Mutating a minibinder against an Apea-like HEPN domain-containing protein

The target is an Apea-like HEPN domain-containing protein from Flavobacteriales.

Target sequence, possibly one domain of the protein: MPVSQENINRWIDQANIDYIGHYIKAWIPFNAWYNNTYPQFNSDREKINTIKNDANTVRNAINMLLETDSQLSLEFKSHLATLIFQLQAQQINGRDGRISFDNIVKERNTINQKSIDFNRNRYFLRRTDGRFVGEVTSVQINVNKLSDSSSVFSYQHTEYDLVHLQNNAHYQGLSNQVKEQVRLCFQELEPSNIISVMQDEPREAPINYYVCDAYKLKRDIQNPNCYGHLVIRALIEILYQMRNVLFHGELVPNLEAQKAYNSAFHLLRIILEKIR

Starting binder: GREERRRRVMEILVRRYVREFSEKTGYSEEEAERELRRIGDVVLASLPDVDDEELLARLFLREFADQVYIRGGLRVDLRRDYREALELLRERLG

Modelled complex:
């Protein structure tokens, strides 16, 4: 009896590897590792932030994989290049927007104060930063009349929080012009900027095996403007966001998603082998 | 020994960057020194157990520079320090 094409197609579909499923399974030992390493924190988000920003064996494993050319290191770099490509080609959306290497990393905004004279008032704003990128310990706002320096508005808070500012009763009583100018100055003091870790100008299309030139990340240990640490922070955050999309049920589990999770699975697997 | 050489490199880097780190962070120089030493100790503890001293030097300097930037916004100029640090880690002063 001939086998129907429908039955052949069903068996072809069954032969596909479920990389989404493998990624979920690989997350289990990663989760166990960071729970054991950082038991002092209550949430996964806090633990992931610590992995990204503190020296630890995962950061060290990724550094070693990027700095060497062993067979495993070359495999890792190939999957990294492929993941970068797949996330650009296939739009996977998390709760905060598209998951991509070009929008996942934050850097400290060095502009931490603003003084401007506008329409007979002087606007002075200052943000005081904490130890880590994005941490704020105080925000201070003083608006004074230029004529006699009398106070129009004064505000202080221990966080950078526009909603808290706008809910201030004295702020709400200000004229619309003063409110708008305060808001504009406040927004210039955003504690961190989103930066891309990808090259501005891709070089060439990939060839039929490992080629990173078109998606080469900004990395040069000997250049003082090097964003080397950004690659590691980006990868850890990307892996976490790709995990969250699955657990929140937000992903359309199609063949294109499987390609991205193929690369993500192998990256996580190799990291886990290095810290085993 | 090897650990002694690594600590000597850390001490050199701490002394070189304490003033700049203090200026960038707003810490006193004493606070900046304590934080830079803490960074160095954590980075040393994180290094893999490999025999390649040049690789170890690159891994140490990379992570130290990363941590100094993450903690204080200071960009370490590895070109200035890399050759000296490698010599100290690789050989065997004395």
């Amino acid at each position: 009896m001939p086998v129907s094409q429908e039955n052949i197609n069903r068996w072809i579909d069954q032969a596909n590897i479920d990389y989404i499923g493998h990624y979920i399974k690989a997350w289990i030992p990663f989760n166990a590792w960071y729970n054991n390493t950082y038991p002092q924190f209550n949430s996964d988000r806090e633990k992931i932030n610590t992995i990204k920003n503190d020296a630890n064996t995962v950061r060290n494993a990724i550094n070693m994989l990027l700095e060497t050319d062993s067979q495993l290191s070359l495999e890792f770099k190939s999957h990294l290049a492929t993941l970068i490509f797949q996330l650009q080609a296939q739009q996977i959306n998390g709760r905060d927007g598209r998951i991509s290497f070009d929008n996942i990393v934050k850097e400290r905004n060095t502009i931490n104060q603003k003084s401007i004279d506008f329409n007979r008032n002087r606007y002075f704003l200052r943000r005081t930063d904490g130890r880590f990128v994005g941490e704020v310990t105080s925000v201070q706002i003083n608006v004074n009349k230029l004529s006699d320096s009398s106070s129009v508005f004064s505000y202080q808070h221990t966080e950078y929080d526009l909603v808290h500012l706008q809910n201030n009763a004295h702020y709400q009583g200000l004229s619309n012009q003063v409110k708008e100018q305060v808001r504009l100055c406040f927004q210039e003091l955003e504690p961190s900027n989103i930066i891309s870790v990808m090259q501005d100008e891709p070089r060439e299309a990939p060839i039929n095996y490992y080629v990173c030139d078109a998606y080469k990340l900004k990395r040069d240990i000997q250049n003082p403007n090097c964003y080397g640490h950004l690659v590691i922070r980006a990868l850890i955050e990307i892996l976490y966001q790709m995990r969250n999309v699955l657990f929140h049920g937000e992903l359309v589990p199609n063949l294109e998603a499987q390609k991205a999770y193929n690369s993500a699975f192998h990256l996580l697997r190799i990291i886990l082998e290095k810290i085993r | 020994g090897r650990e002694e050489r690594r600590r000597r490199v850390m001490e050199i880097l701490v002394r070189r960057y304490v003033r700049e780190f203090s200026e960038k962070t707003g810490y006193s120089e004493e606070e900046a020194e304590r934080e830079l030493r803490r960074i160095g100790d954590v980075v040393l503890a994180s290094l893999p157990d490999v025999d390649d001293e040049e690789l170890l030097a690159r891994l140490f300097l990379r992570e130290f520079a990363d941590q100094v930037y993450i903690r204080g916004g200071l960009r370490v100029d590895l070109r200035r320090d890399y050759r000296e640090a490698l010599e100290l880690l690789r050989e065997r002063l004395g």

The structures and binding effects described here are a model's predictions, and none was measured.

The first mutant was Y69R, in helix 3 of the binder, where the tyrosine had hydrogen-bonded to target E107 and rested against H229. This variant was predicted to bind more avidly than the starting design. The arginine formed a salt bridge with target E107 and touched L230, while binder D66 and I70 gained contacts with target R233. These gains probably outweighed placing another positive charge near R233. Y69R became part of the parent sequence.

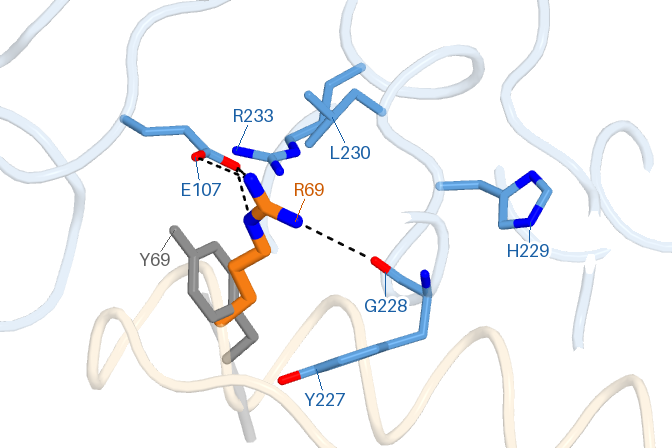
Y69R near target E107, H229, L230 and R233, with the old side chain gray, the new one orange and target residues blue. Each close-up shows one of several predicted models, with close polar atoms joined by dashes; some don't hold up in repeat predictions, and the text doesn't count them.

L59T replaced a helix 3 leucine that lay against target N63, M64 and E67 and hydrogen-bonded to N63 through its backbone. Predicted binding was weakened relative to the parent sequence. Threonine only grazed N63 and M64, and was probably too short to cover this patch.

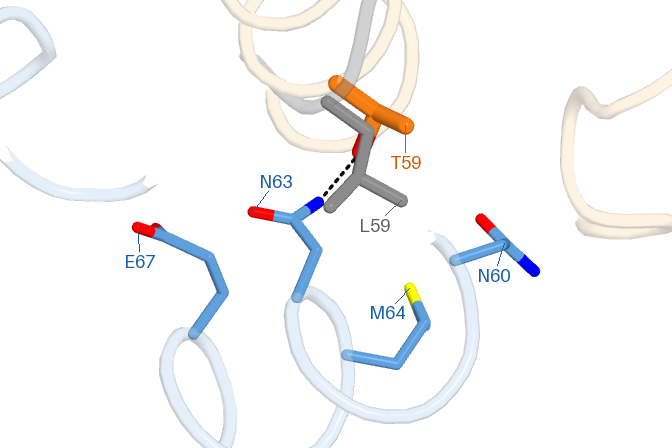
L59T beside target N63, M64 and E67.

Q67H changed a helix 3 glutamine that hydrogen-bonded to the backbone of target N53 and touched D54. In the model, the variant bound far less strongly than the parent sequence. It could not be placed reliably on the target, so its contacts are unknown. A rigid ring may be unable to reproduce the amide's hydrogen bond.

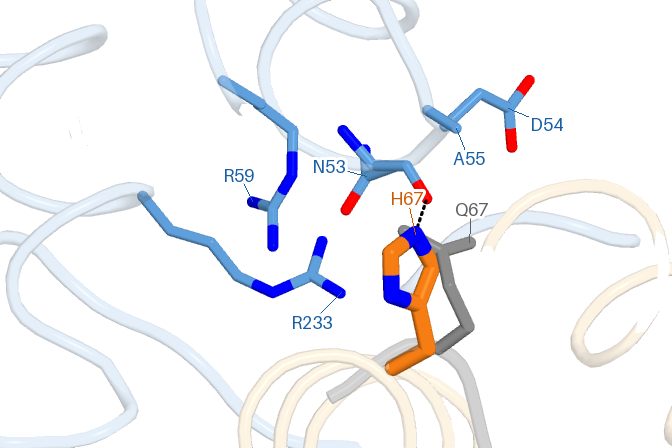
Q67H beside target N53, D54 and A55.

I70E put an acid in helix 3 where isoleucine had nestled against target N53 and R233. The mutation was predicted to weaken binding greatly. Glutamate paired with R233, but the binder shifted, and its L59 and R69 lost contacts. The salt bridge apparently could not replace the fit of a nonpolar side chain.

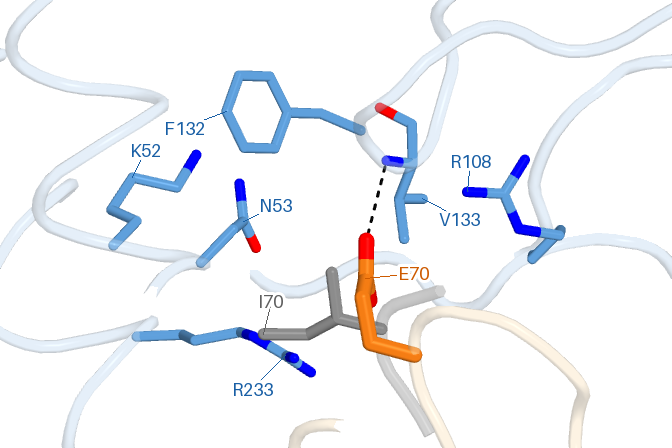
I70E among target N53, F132, V133 and R233.

D66E lengthened a helix 3 aspartate that formed salt bridges with both target R59 and R233. The prediction was a much worse binder. Glutamate kept R233 and touched target H229, but lost R59. Since the charge was unchanged, the shorter side chain probably had the geometry needed to engage both arginines.

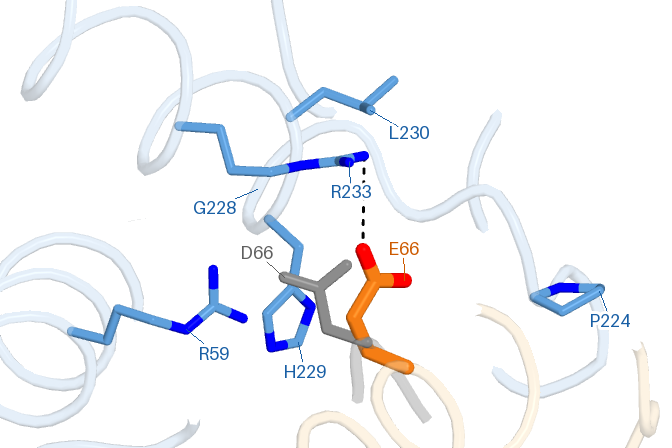
D66E with target R59, H229 and R233.

I70S swapped the isoleucine touching target N53 and R233 for a small polar residue. This mutant was expected to bind less avidly than the parent sequence. Serine made only glancing contact with target R108 and R233, suggesting that the position needs more nonpolar bulk.

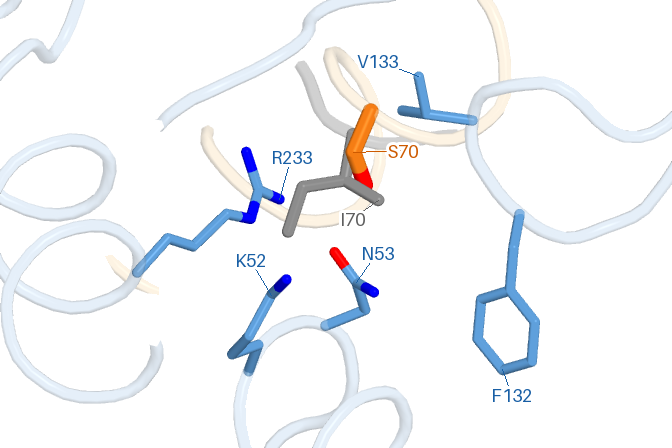
I70S among target N53, F132, V133 and R233.

E63D shortened a helix 3 glutamate that lay against target A55 and paired with target R59. Computed binding fell far below that of the parent sequence. No dependable bound arrangement emerged, so I can only suggest that aspartate was too short to reach the arginine well.

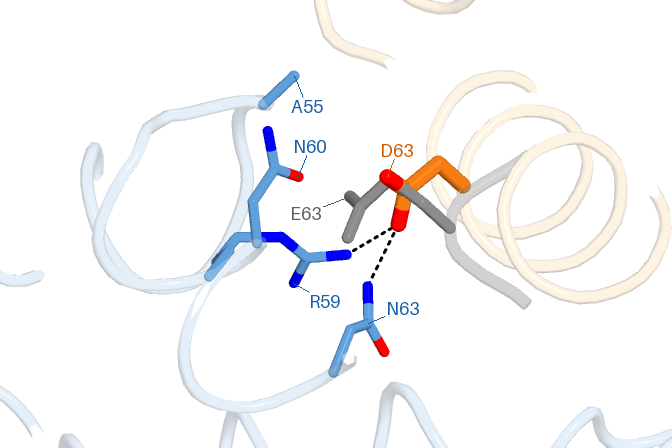
E63D near target A55, R59 and N63.

I70K introduced a positive charge where isoleucine had met target N53 and R233. As modelled, the variant bound less strongly than the parent sequence. Lysine hydrogen-bonded to the N53 backbone but sat near target R59, the binder moved, and its D66 lost the salt bridge to R233. Repulsion may have contributed, although lost nonpolar packing would better explain why glutamate, serine and lysine all fell short.

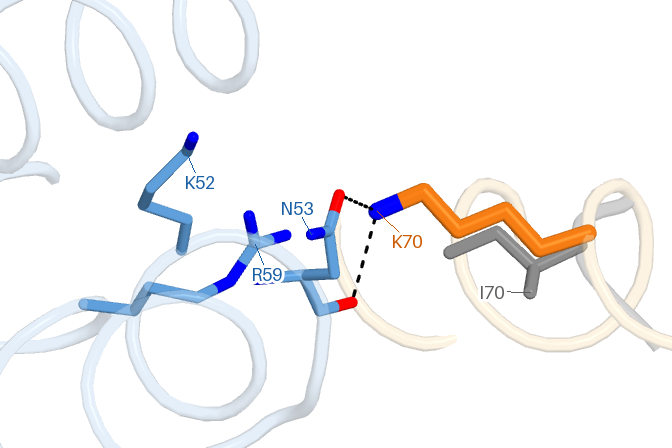
I70K near target K52, N53 and R59, with the old binder overlaid on the new pose.

R71Y replaced a helix 3 arginine that paired with target D54, hydrogen-bonded to N53 and R108, and lay near the positive R131. The change was predicted to weaken binding. Tyrosine touched and hydrogen-bonded to both D54 and R131, but these neutral contacts were probably worth less than the salt bridge.

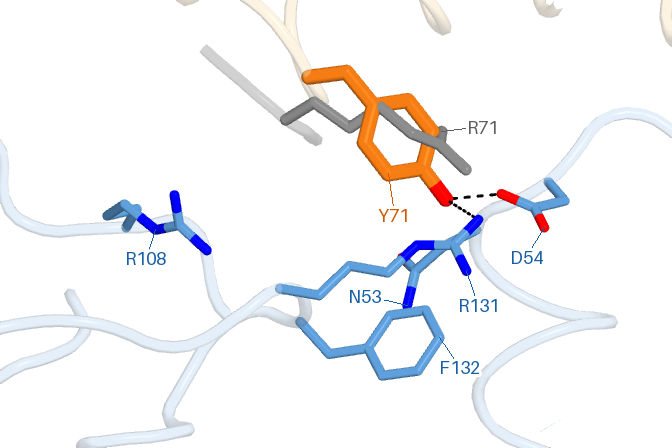
R71Y with target N53, D54, R108 and R131.

G73H added a side chain to a loop glycine that just brushed target T110. The model indicated a worse binder. Histidine settled against T110, while binder L59 lost its backbone hydrogen bond to target N63. The local contacts do not explain the result, though the loop may need glycine's conformational freedom.

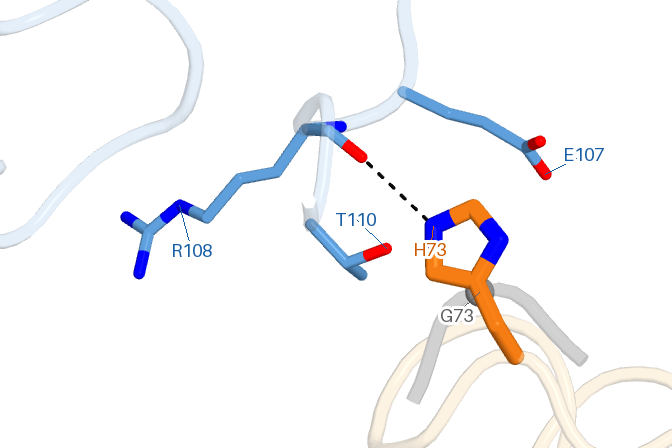
G73H near target E107, R108 and T110.

Q67D put an acid in place of the glutamine that bonded to the target's N53 backbone and leaned on D54. The variant was expected to bind far less avidly than the parent sequence. Aspartate sat near the negative D54, and the binder shifted, losing contacts at its L55 and L59. Repulsion probably added to a problem shared with Q67H, the loss of the amide.

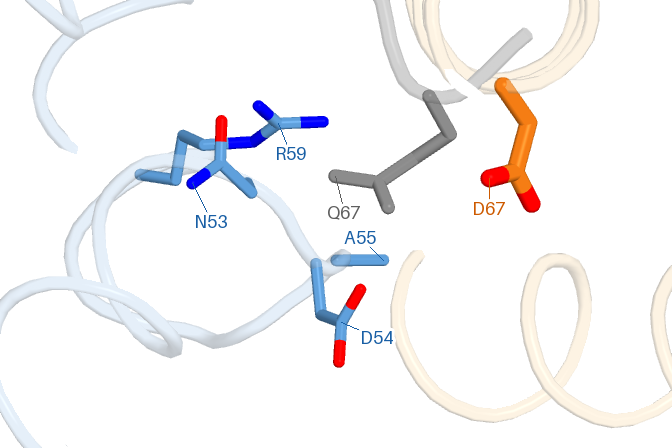
Q67D beside target N53, D54 and A55.

L78N changed a helix 4 leucine that rested on target I221. Predicted binding declined relative to the parent sequence. Asparagine still touched I221 and added a hydrogen bond to the backbone of target D220. That bond may not have repaid the cost of pulling a polar group out of water beside a hydrophobic residue.

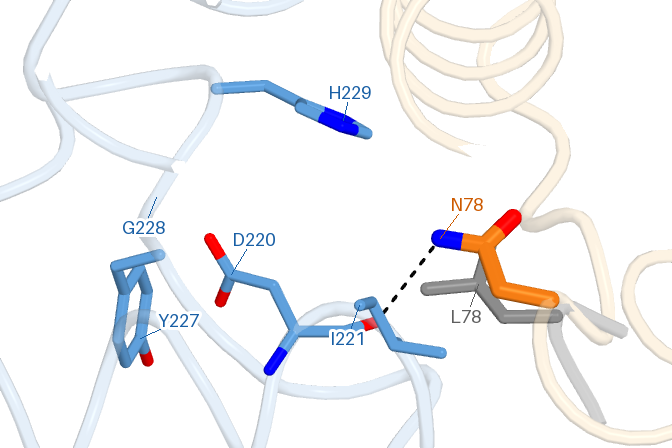
L78N beside target D220 and I221.

L55F enlarged a helix 3 leucine in contact with target T68. In the prediction, this mutant bound far less strongly than the parent sequence. Its position on the target was too uncertain to read contacts from, but the aromatic ring may not have fitted where leucine did.

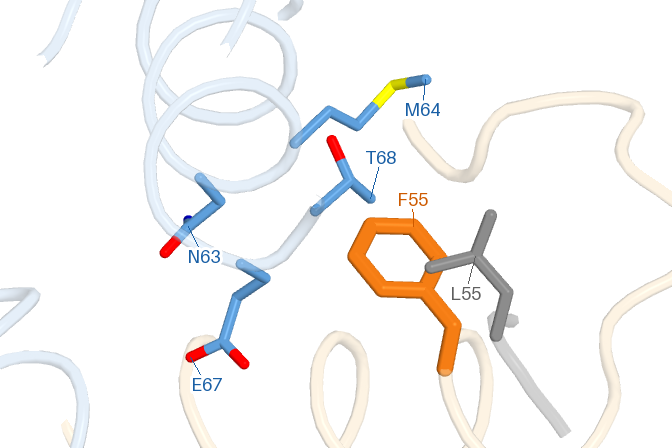
L55F near target M64, E67 and T68.

E63S removed the glutamate that touched target A55 and paired with target R59. The mutation was computed to weaken binding sharply. Serine hydrogen-bonded to target N60 and N63 in a shifted complex, where binder D66 lost its bridge to target R233. Together with E63D, this suggests that the position needs both charge and reach.

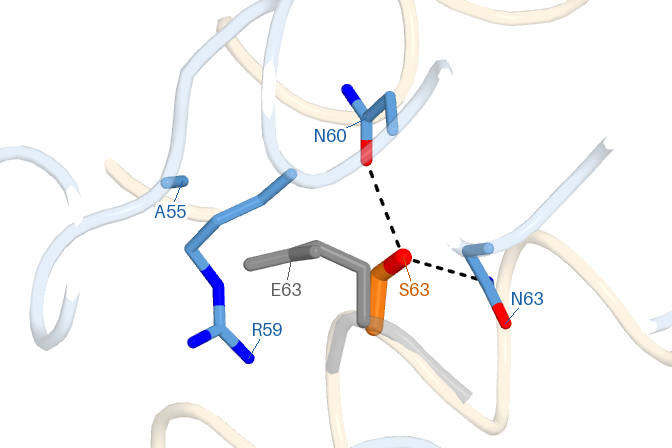
E63S with target A55, R59, N60 and N63.

R75K exchanged a loop arginine that hydrogen-bonded to target N225 and lay against it and Y227. The prediction was essentially no change in binding, and the parent sequence kept arginine. Lysine retained only the Y227 contact, so the N225 bond probably contributed little.

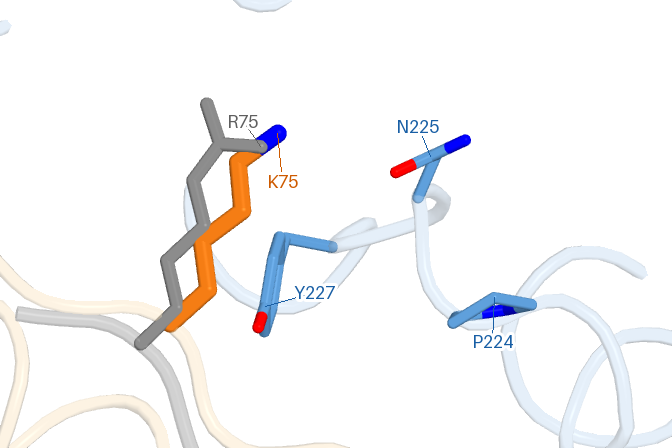
R75K near target P224, N225 and Y227.

L55R put a long, charged side chain in place of the leucine touching target T68. The variant was predicted to bind much less avidly than the parent sequence. As with L55F, the model found no trustworthy complex. Both results hint that this position needs a moderately sized aliphatic residue.

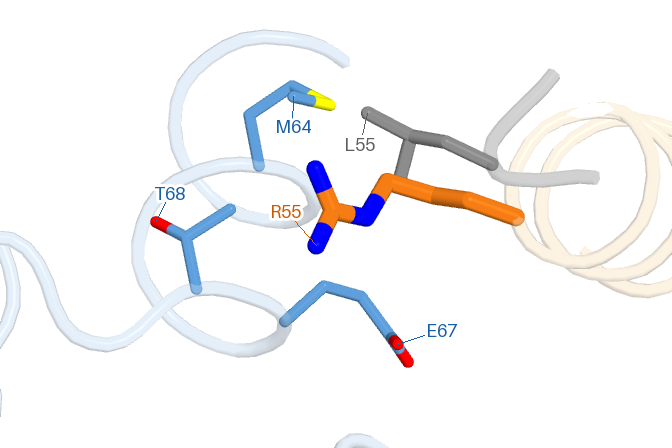
L55R near target M64, E67 and T68.

L47F enlarged a leucine in the loop after helix 2 that hardly reached target N60. Predicted binding improved greatly over the parent sequence, and the mutation was kept. Phenylalanine lay against target N60 and M64, and the binder shifted, pairing its E35 with target R131 and its R38 with target D54, while its P48 and L59 gave up some contacts. The ring probably covered surface that leucine could not, and methionine is a good partner for aromatics. The R38 bridge had also appeared with E63S, so it did not guarantee a gain.

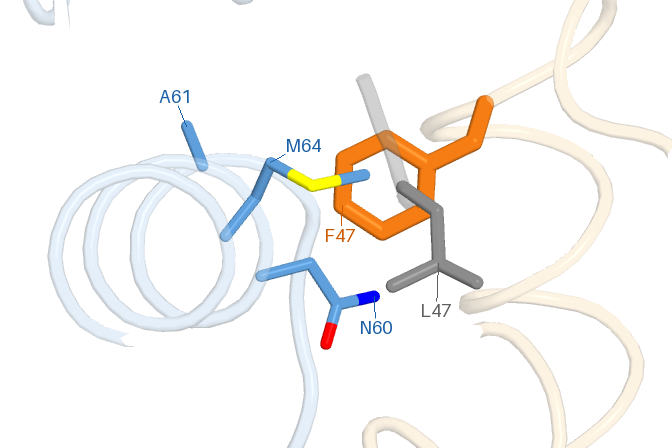
L47F beside target N60, A61 and M64, with the old binder overlaid on the new pose.

The best design overall carried Y69R and L47F and was predicted to bind far better than the starting binder, with a confidently modelled interface.

Final sequence: GREERRRRVMEILVRRYVREFSEKTGYSEEEAERELRRIGDVVLASFPDVDDEELLARLFLREFADQVRIRGGLRVDLRRDYREALELLRERLG

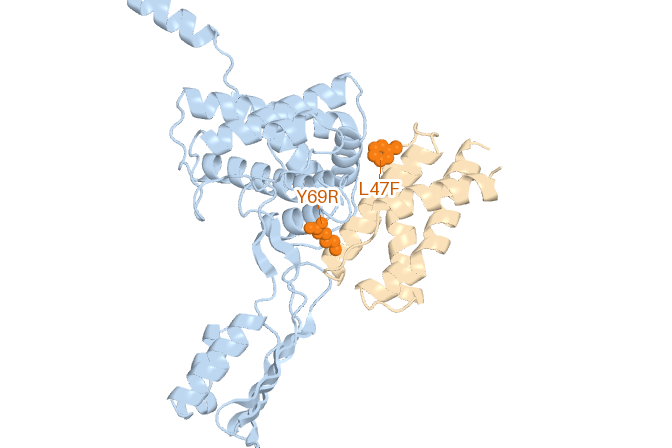
The whole final complex, with the target pale blue, the binder pale orange and the Y69R and L47F side chains as orange spheres.

Against this target, the predictions favor a helix 3 with charges of well-matched length: glutamate at 63 for target R59, aspartate at 66 for target R59 and R233, arginine at 69 for target E107 and D220, and arginine at 71 for target D54. They also favor a neutral glutamine at 67, bonded to the target's N53 backbone.

Around these, they favor nonpolar binder residues: phenylalanine at 47 and leucines at 55 and 59 around target M64, isoleucine at 70 against target N53, F132, V133 and R233, and leucine at 78. Binder position 75 tolerated lysine, whereas glycine was preferred to histidine at 73. The predictions argue against resizing the acids at 63 and 66, putting a bulkier residue at 55, or trading nonpolar packing for a new hydrogen bond or salt bridge.